# Reading a nanobody interface around a helical arginine

An arginine near the end of a helix is the landmark of this binding site. In the starting model, one loop of a nanobody lies across it and makes hydrogen bonds to it through several backbone groups, while a cysteine beside it offers a small greasy patch. The target is a DUF4224 domain-containing protein from Chitiniphilus shinanonensis, and the binder is a single-domain antibody of 114 residues.

Target sequence: MIRLDRERLREITGLQQRGAQVRWFKRHFGVELPCDQAGPILTEQAFEALVNKRCGIFAGAEGVQSARPRVHPRSR

Starting binder sequence: QVQLQESGGGLVQAGGSLRLSCAASGSTGSISFMGWYRQAPGKQREFVAISSVRSSLYAGSVKGRFTISRDNAKNTVYLQMNSLEPEDTAVYYCNVMDVDSQYWGQGTQVTVSA

Modelled complex:
Amino acid sequence: MIRLDRERLREITGLQQRGAQVRWFKRHFGVELPCDQAGPILTEQAFEALVNKRCGIFAGAEGVQSARPRVHPRSR
Amino acid sequence: QVQLQESGGGLVQAGGSLRLSCAASGSTGSISFMGWYRQAPGKQREFVAISSVRSSLYAGSVKGRFTISRDNAKNTVYLQMNSLEPEDTAVYYCNVMDVDSQYWGQGTQVTVSA
Repeated sequence: MIRLDRERLREITGLQQRGAQVRWFKRHFGVELPCDQAGPILTEQAFEALVNKRCGIFAGAEGVQSARPRVHPRSR
Repeated sequence: QVQLQESGGGLVQAGGSLRLSCAASGSTGSISFMGWYRQAPGKQREFVAISSVRSSLYAGSVKGRFTISRDNAKNTVYLQMNSLEPEDTAVYYCNVMDVDSQYWGQGTQVTVSA
């Protein structure tokens, strides 16, 4: 699996600093990603999965019904 | 609130092209993602493409054939669909997300005949 590099993370989030990028993923997807010198550790495939999960789309699950987003998400 | 207006669907022969548009209006200043999902009859809605600030992500089945682009001044996302195949036949839905909310369009039908 190919990890998102610094340039891709900057393009996805619009943010330069890795701490800000981690908080951005927390705000948008509710996940606390591990982080190293290059930023949040996340593959392209895992990012797609986060997007789908937020939309209520779950690959590989039978009888899937759309999950509704929480009205008041835990992260700000 | 955000309101979405989709357009550009239709009937096309295999090998053809279509361009979908989705214009967002209302409280659009916090929109982080604009993208497209699709749903064929009897199947689950599936990811097609999404555009963030300066980056795009595509489903593997559409890479190289579809291009997502975004006009931030108009809050509009486009999906250029080239080399269409019958398997691309579906209702295409615009999806728009900000930090706390997401919005779906009504869908536009794309039909690709053999």

Residues are counted straight along each chain, not by an antibody numbering scheme. The landmark is target Arg54, and its neighbor is target Cys55. The binder's CDR3 covers both. CDR2 lies along target Arg8, Glu11 and Ile12 and reaches target Phe47, while CDR1 sits near target Trp24 and His28. The structures are modelled and the binding effects were judged in silico, from how a model rates the interface; nothing here was measured.

Each variant below is compared with the current lead, the best design up to that point.

## The CDR3 tip and the far side of CDR2

The first variant is p.Asp100Asn, in CDR3. In the starting design, binder Asp100 only grazes target Arg54. The mutation removes a negative charge and keeps nearly the same size. It is predicted to be neutral, so the starting design remains the lead. Asn100 touches Arg54 just as lightly, and a side chain with so little contact probably has little to contribute, charged or not.

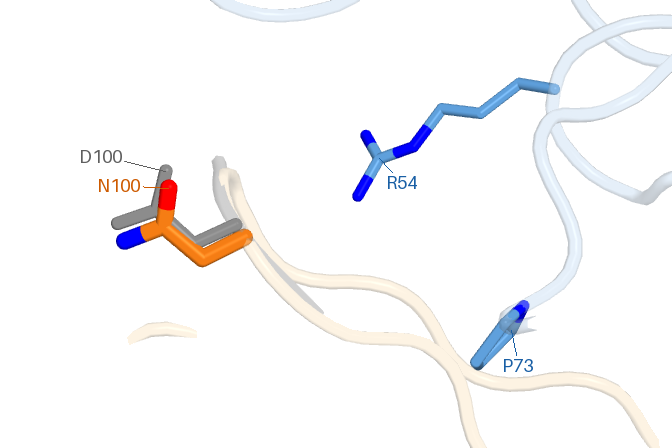
Close-up of p.Asp100Asn near target Arg54 and Pro73, with the old side chain in gray, the new one in orange and the target's residues in blue. Dashes in these pictures mark polar contacts in a single prediction; some don't hold up in repeat predictions, and the text doesn't count them.

The next variant joins two loops: p.Leu57Tyr + p.Val99His. Binder Leu57, in CDR2, rests against target Glu44, Phe47 and Glu48. Binder Val99, in CDR3, covers target Arg27 and His28, and its backbone hydrogen-bonds to target Arg54. Together the mutations are predicted to impair binding, and the lead is unchanged. The model does not settle on a dependable placement for either new side chain, so the contacts offer no explanation. Nor can the loss be assigned to one mutation.

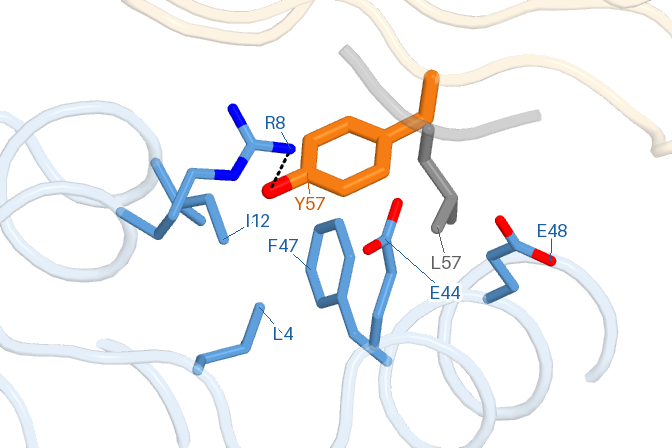
Close-up of p.Leu57Tyr, with target Leu4, Arg8, Ile12, Glu44, Phe47 and Glu48 drawn.

## CDR2 along Arg8, Glu11 and Ile12

Binder Ser55 is in the middle of CDR2. It hydrogen-bonds to target Arg8 and lies against target Glu11 and Ile12. The variant p.Ser55Asn swaps its small hydroxyl for a larger amide. This is predicted to be deleterious, and the lead stays as it was. The placement of Asn55 is uncertain, so its contacts cannot explain the result, though the extra bulk may be hard to fit.

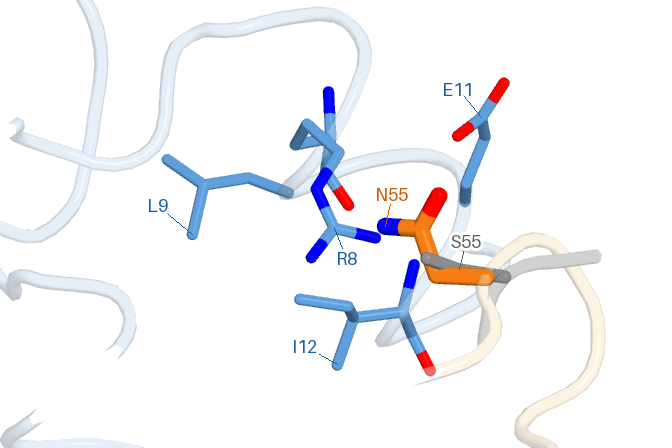
Close-up of p.Ser55Asn laid onto the earlier design's pose, with target Arg8, Leu9, Glu11 and Ile12 drawn.

The variant p.Leu57Phe returns to the CDR2 residue that leans on target Glu44, Phe47 and Glu48, this time with an aromatic ring and no second mutation. The prediction is neutral, and Leu57 is kept in the lead. Phe57 gives up Glu48 but reaches target Arg8 and Ile12 while holding on to Glu44 and Phe47. One greasy side chain seems to do the job about as well as the other.

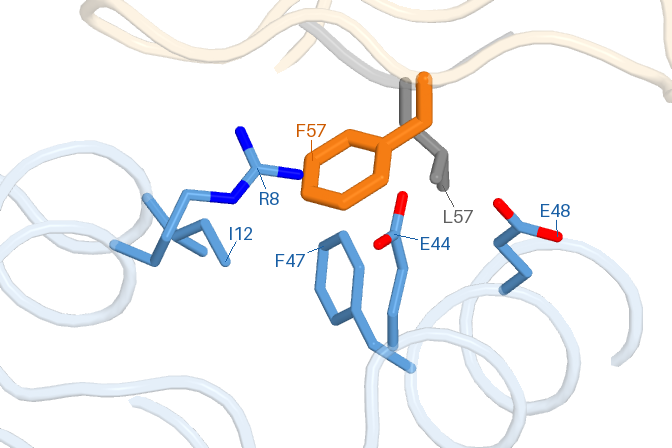
Close-up of p.Leu57Phe, with target Arg8, Ile12, Glu44, Phe47 and Glu48 drawn.

Binder Arg54, not to be confused with the target's Arg54, also belongs to CDR2. It pairs backbone to backbone with target Glu11, and its side chain lies against the same residue. In p.Arg54Lys, one positively charged side chain replaces another. Binding is predicted to be unchanged, so the arginine remains. Lys54 reproduces both contacts, which fits a position where the backbone bond persists and the positive charge beside an acidic residue is preserved.

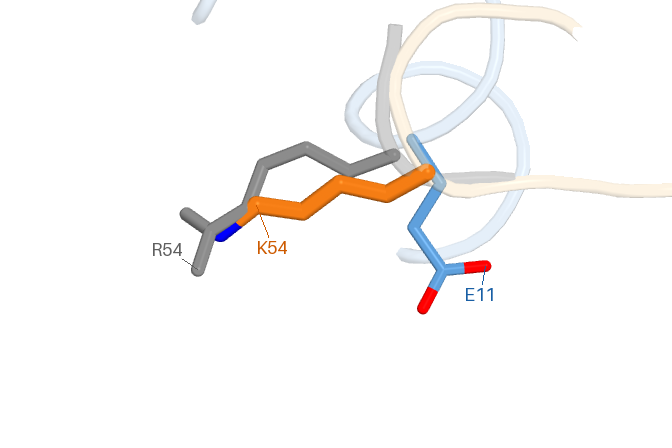
Close-up of the binder mutation p.Arg54Lys beside target Glu11.

The variant p.Ser55Ala takes the hydroxyl off binder Ser55, the residue that hydrogen-bonds to target Arg8 and touches target Glu11 and Ile12. The mutation is predicted to be beneficial, and Ala55 is carried forward in a new lead. The bond to Arg8 disappears, while the contacts with Glu11 and Ile12 remain and a backbone-to-backbone hydrogen bond with Glu11 appears. A likely reason is that the hydroxyl's bond to Arg8 does not repay the cost of burying a polar group here.

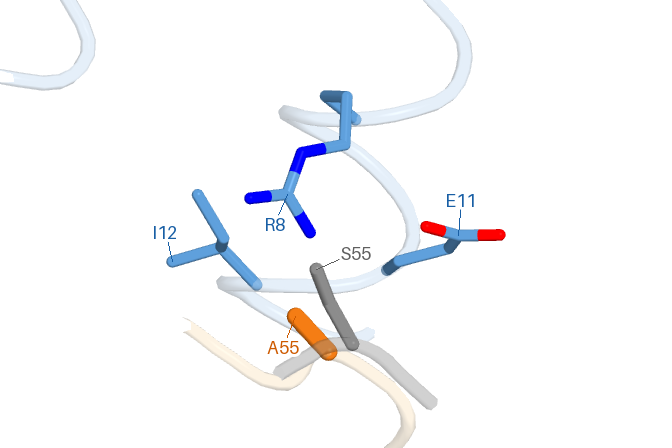
Close-up of p.Ser55Ala, with target Arg8, Glu11 and Ile12 drawn.

## CDR3 over Arg54 and Cys55

Binder Met97, at the start of CDR3, covers target Arg54 and Cys55. The variant p.Met97Leu exchanges one flexible, greasy side chain for a branched one. It is predicted to be neutral, and Met97 stays in the lead. Leu97 touches the same two residues, which may be why little changes. Elsewhere, the model loses the contact between binder Ser52 and target Ile12 and the backbone bond between binder Ala55 and target Glu11, with no visible penalty.

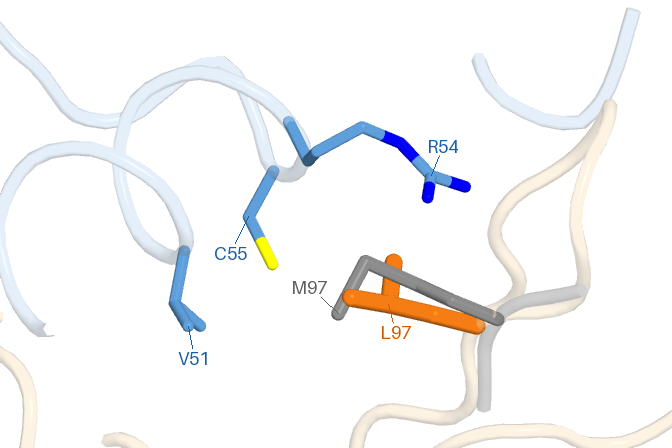
Close-up of p.Met97Leu, with target Val51, Arg54 and Cys55 drawn.

Binder Gln102 sits at the far end of CDR3. In the current lead, its side chain hydrogen-bonds to the backbone of target Arg54 and Cys55 and also rests on Cys55. The variant p.Gln102Val replaces this polar side chain with a compact, greasy one. It is predicted to improve binding by a large margin, and Val102 joins Ala55 in the new lead. The side chain's hydrogen bonds are gone; Val102 instead lies against both Arg54 and Cys55. The likely gain is that a nonpolar side chain is cheaper to bury against this surface than an amide.

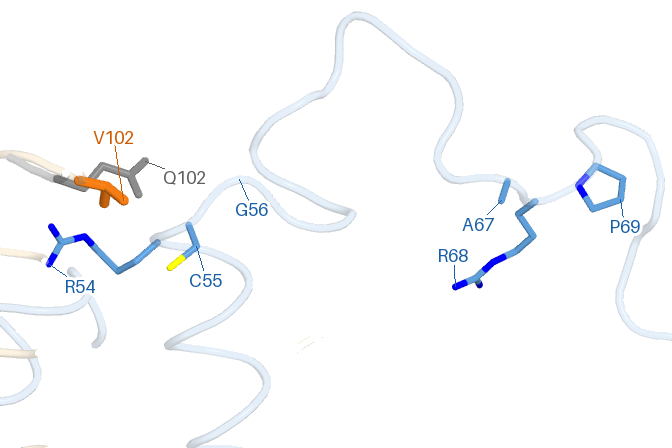
Close-up of p.Gln102Val, with target Arg54, Cys55, Gly56, Ala67, Arg68 and Pro69 drawn.

With Ala55 and Val102 in place, p.Asp100Asn is tried in the new setting. Binder Asp100 still has only a light touch on target Arg54. The effect is predicted to be neutral here too, and the lead keeps its aspartate. Asn100 makes the same faint contact, while binder Ser52 regains its packing against target Ile12. As before, the slight contact is the simplest explanation for the small effect.

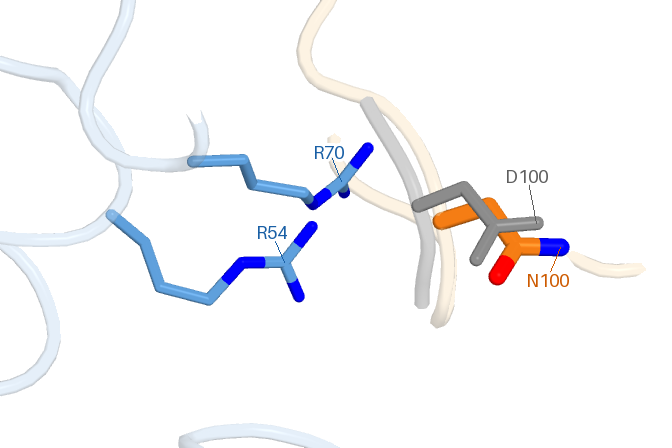
Close-up of p.Asp100Asn in the lead carrying Ala55 and Val102, with target Arg54 and Arg70 drawn.

Binder Ser101, the next residue along, contributes a backbone hydrogen bond to target Arg54. The variant p.Ser101Trp puts a large aromatic ring where there was a small hydroxyl. It is predicted to be neutral, and Ser101 is retained. The backbone bond to Arg54 survives, and the model shows no new close contact for the ring. That suggests the backbone matters more here than the side chain.

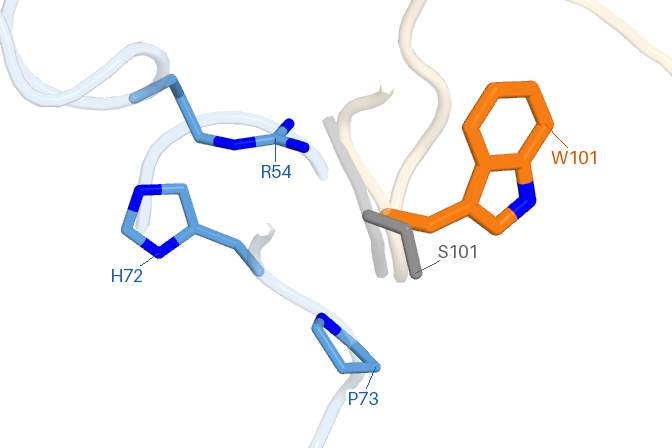
Close-up of p.Ser101Trp with the old binder laid onto the new pose, and target Arg54, His72 and Pro73 drawn.

The variant p.Val102Glu places a negative charge at the end of CDR3, where binder Val102 covers target Arg54 and Cys55. It is predicted to be deleterious, and Val102 stays. Glu102 does form a salt bridge with Arg54, and the backbone of binder Val99 regains its bond to the same arginine, but the contact with Cys55 is lost. The attraction between opposite charges probably does not make up for burying a charged group and losing greasy contact.

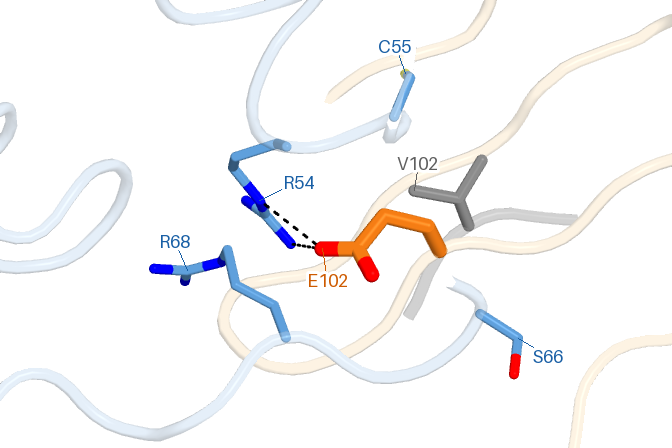
Close-up of p.Val102Glu, with target Arg54, Cys55, Ser66 and Arg68 drawn.

The variant p.Val102Lys tests the opposite charge at the same spot, again replacing a valine that touches target Arg54 and Cys55. This mutation is also predicted to impair binding, and the lead does not move. Lys102 keeps Cys55 but no longer packs against Arg54. Since both charged side chains do worse than valine, the burden is probably charge itself, whichever its sign.

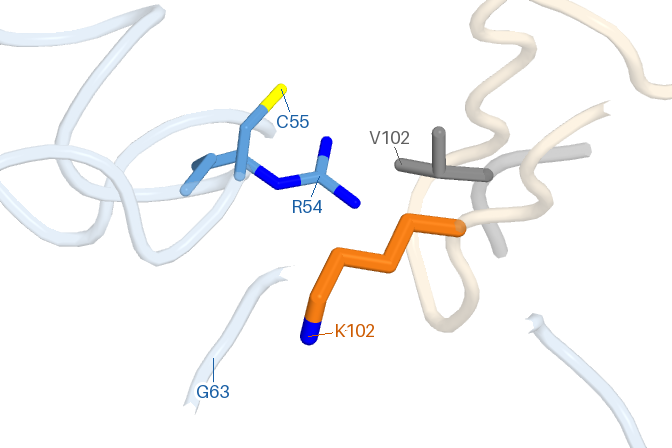
Close-up of p.Val102Lys, with target Arg54, Cys55 and Gly63 drawn.

## CDR2 and CDR1 around the helices

The variant p.Ala55Leu enlarges the small CDR2 residue that rests on target Glu11 and Ile12. It is predicted to be strongly deleterious, so Ala55 remains. Leu55 keeps both contacts and adds target Phe47, and binder Phe33 gains Phe47 as well. In exchange, Phe33 loses target His28, the backbone of binder Ser56 loses its bond to target Arg8, and binder Leu57 loses target Glu48. The likely problem is size: the larger side chain gains contacts of its own while its neighbors lose theirs.

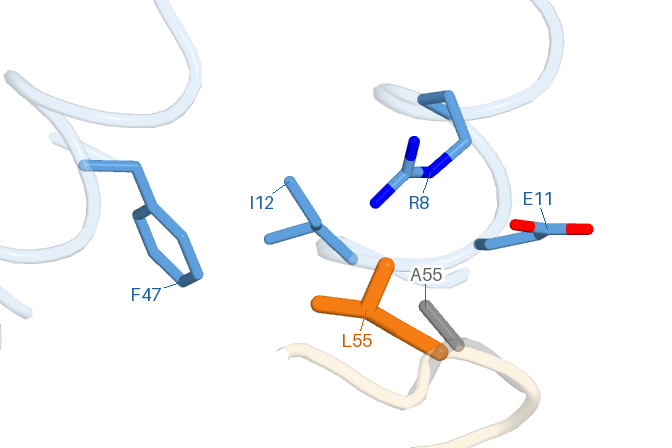
Close-up of p.Ala55Leu, with target Arg8, Glu11, Ile12 and Phe47 drawn.

The next variant is p.Ser32Thr + p.Asp100Asn. Binder Ser32, in CDR1, hydrogen-bonds to target His28; binder Asp100, in CDR3, grazes target Arg54. The pair is predicted to be beneficial, and both mutations are carried forward in a new lead. Thr32 keeps the bond to His28 and also packs against it, while Asn100 still barely reaches Arg54. Because p.Asp100Asn alone is neutral in this same background, the threonine's added methyl group is the likelier source of the gain, although p.Ser32Thr is never tested by itself.

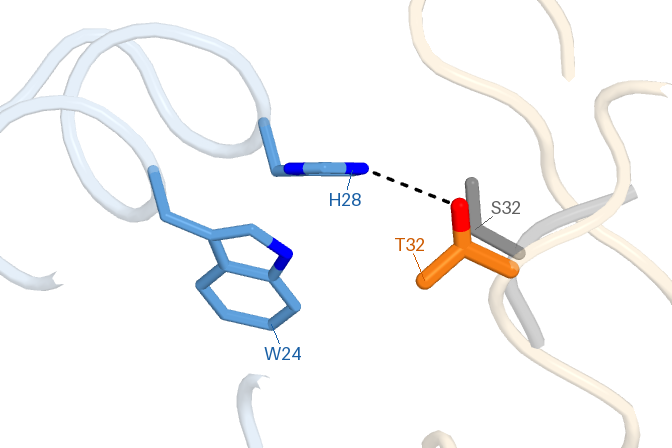
Close-up of p.Ser32Thr, with target Trp24 and His28 drawn.

The variant p.Ala55Arg + p.Asp98Tyr changes two loops at once. Binder Ala55 pairs through its backbone with target Glu11 and touches Glu11 and Ile12; binder Asp98 gives a backbone hydrogen bond to target Arg54. Together the mutations are predicted to be strongly deleterious, and neither is kept. Arg55 forms a salt bridge with Glu11 but brings its positive charge close to that of target Arg8. Tyr98 retains the backbone bond, yet binder Ser52 loses both its hydrogen bond and its packing at Ile12. Bulk and like charge at position 55 are plausible causes, but the two mutations cannot be separated.

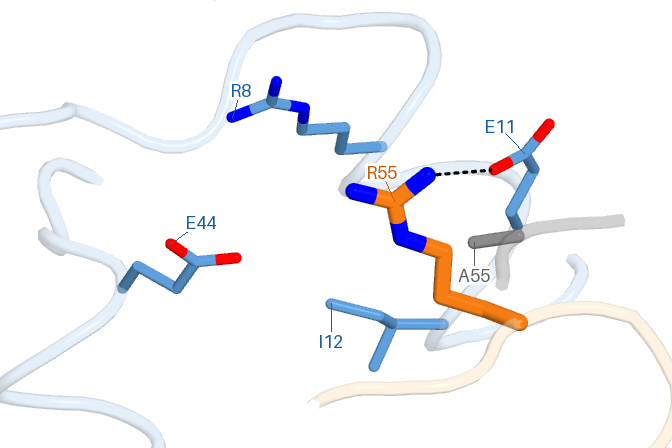
Close-up of p.Ala55Arg, with target Arg8, Glu11, Ile12 and Glu44 drawn.

The variant p.Ala55Ser puts the original hydroxyl back at the CDR2 position beside target Glu11 and Ile12. It is predicted to be deleterious, so Ala55 stays. Ser55 recovers its hydrogen bond to target Arg8 and keeps touching Glu11 and Ile12, but loses the backbone bond with Glu11. The result mirrors the earlier change from serine to alanine, and supports the inference that a polar group is costly here.

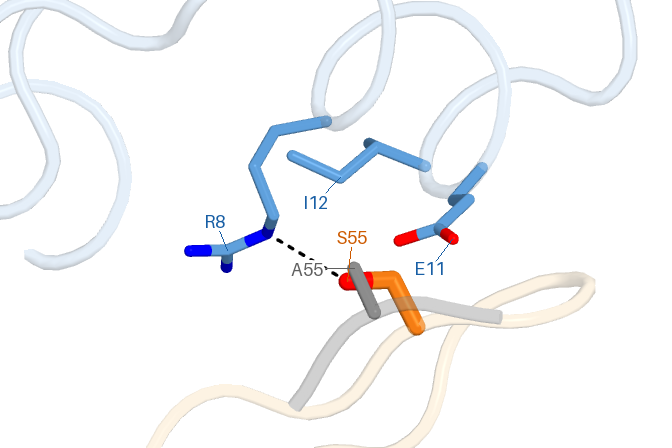
Close-up of p.Ala55Ser, with target Arg8, Glu11 and Ile12 drawn.

The variant p.Asn100Asp restores the negative charge at the CDR3 tip, where binder Asn100 grazes target Arg54. It is predicted to be neutral, and the lead keeps Asn100. Asp100 comes near target Arg70 as well as Arg54, but only lightly. Even with two arginines nearby, the charge seems too loosely engaged to matter much.

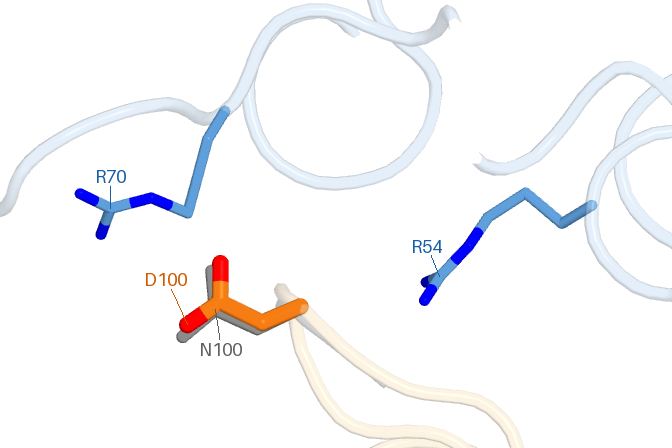
Close-up of p.Asn100Asp with the old binder laid onto the new pose, and target Arg54 and Arg70 drawn.

## The final design

The best design carries p.Ser32Thr + p.Ser55Ala + p.Asp100Asn + p.Gln102Val, and is predicted to bind far better than the starting design.

Final binder sequence: QVQLQESGGGLVQAGGSLRLSCAASGSTGSITFMGWYRQAPGKQREFVAISSVRASLYAGSVKGRFTISRDNAKNTVYLQMNSLEPEDTAVYYCNVMDVNSVYWGQGTQVTVSA

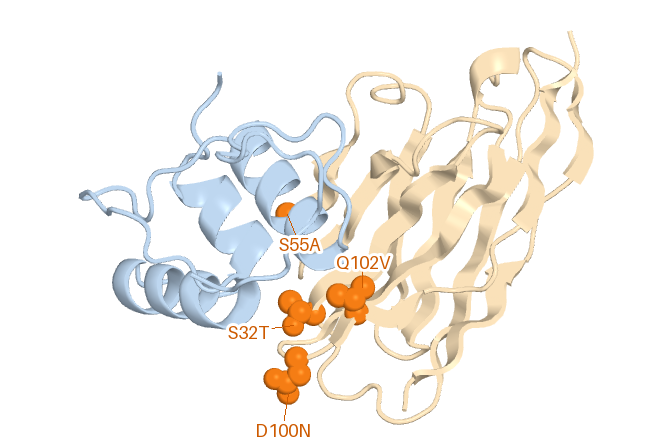
The whole final complex, with the target in pale blue, the binder in pale orange and the side chains that differ from the start shown as orange spheres.

## What this target wants from a binder

The predictions favor a small, nonpolar residue at binder position 55, against target Glu11 and Ile12. Alanine does better than serine in both directions of the exchange, while asparagine and leucine are unfavorable. Arginine also fails, though only in company with another mutation. A new hydrogen bond or salt bridge is not enough to rescue this position.

At position 102, they favor a compact, greasy side chain over target Arg54 and Cys55. Glutamine, glutamate and lysine all do worse than valine, so polar and charged groups are best avoided there. One doubt remains: the final model no longer shows a clear contact for Val102, so the reason for its benefit is less certain than the preference itself.

CDR3 should keep offering its backbone to target Arg54, as binder Asp98 and Ser101 do. Position 97 accepts methionine or leucine, position 101 tolerates a large ring, and position 100 is indifferent to charge. In CDR1, a side chain that both hydrogen-bonds to target His28 and packs against it looks favorable, with threonine the likely but unisolated example.

Elsewhere in CDR2, position 57 suits a greasy residue near target Glu44 and Phe47, and position 54 accepts either arginine or lysine beside Glu11. The broader lesson is to judge a new contact by what it costs: here, extra bulk or buried charge can add interactions and still be predicted to weaken the whole.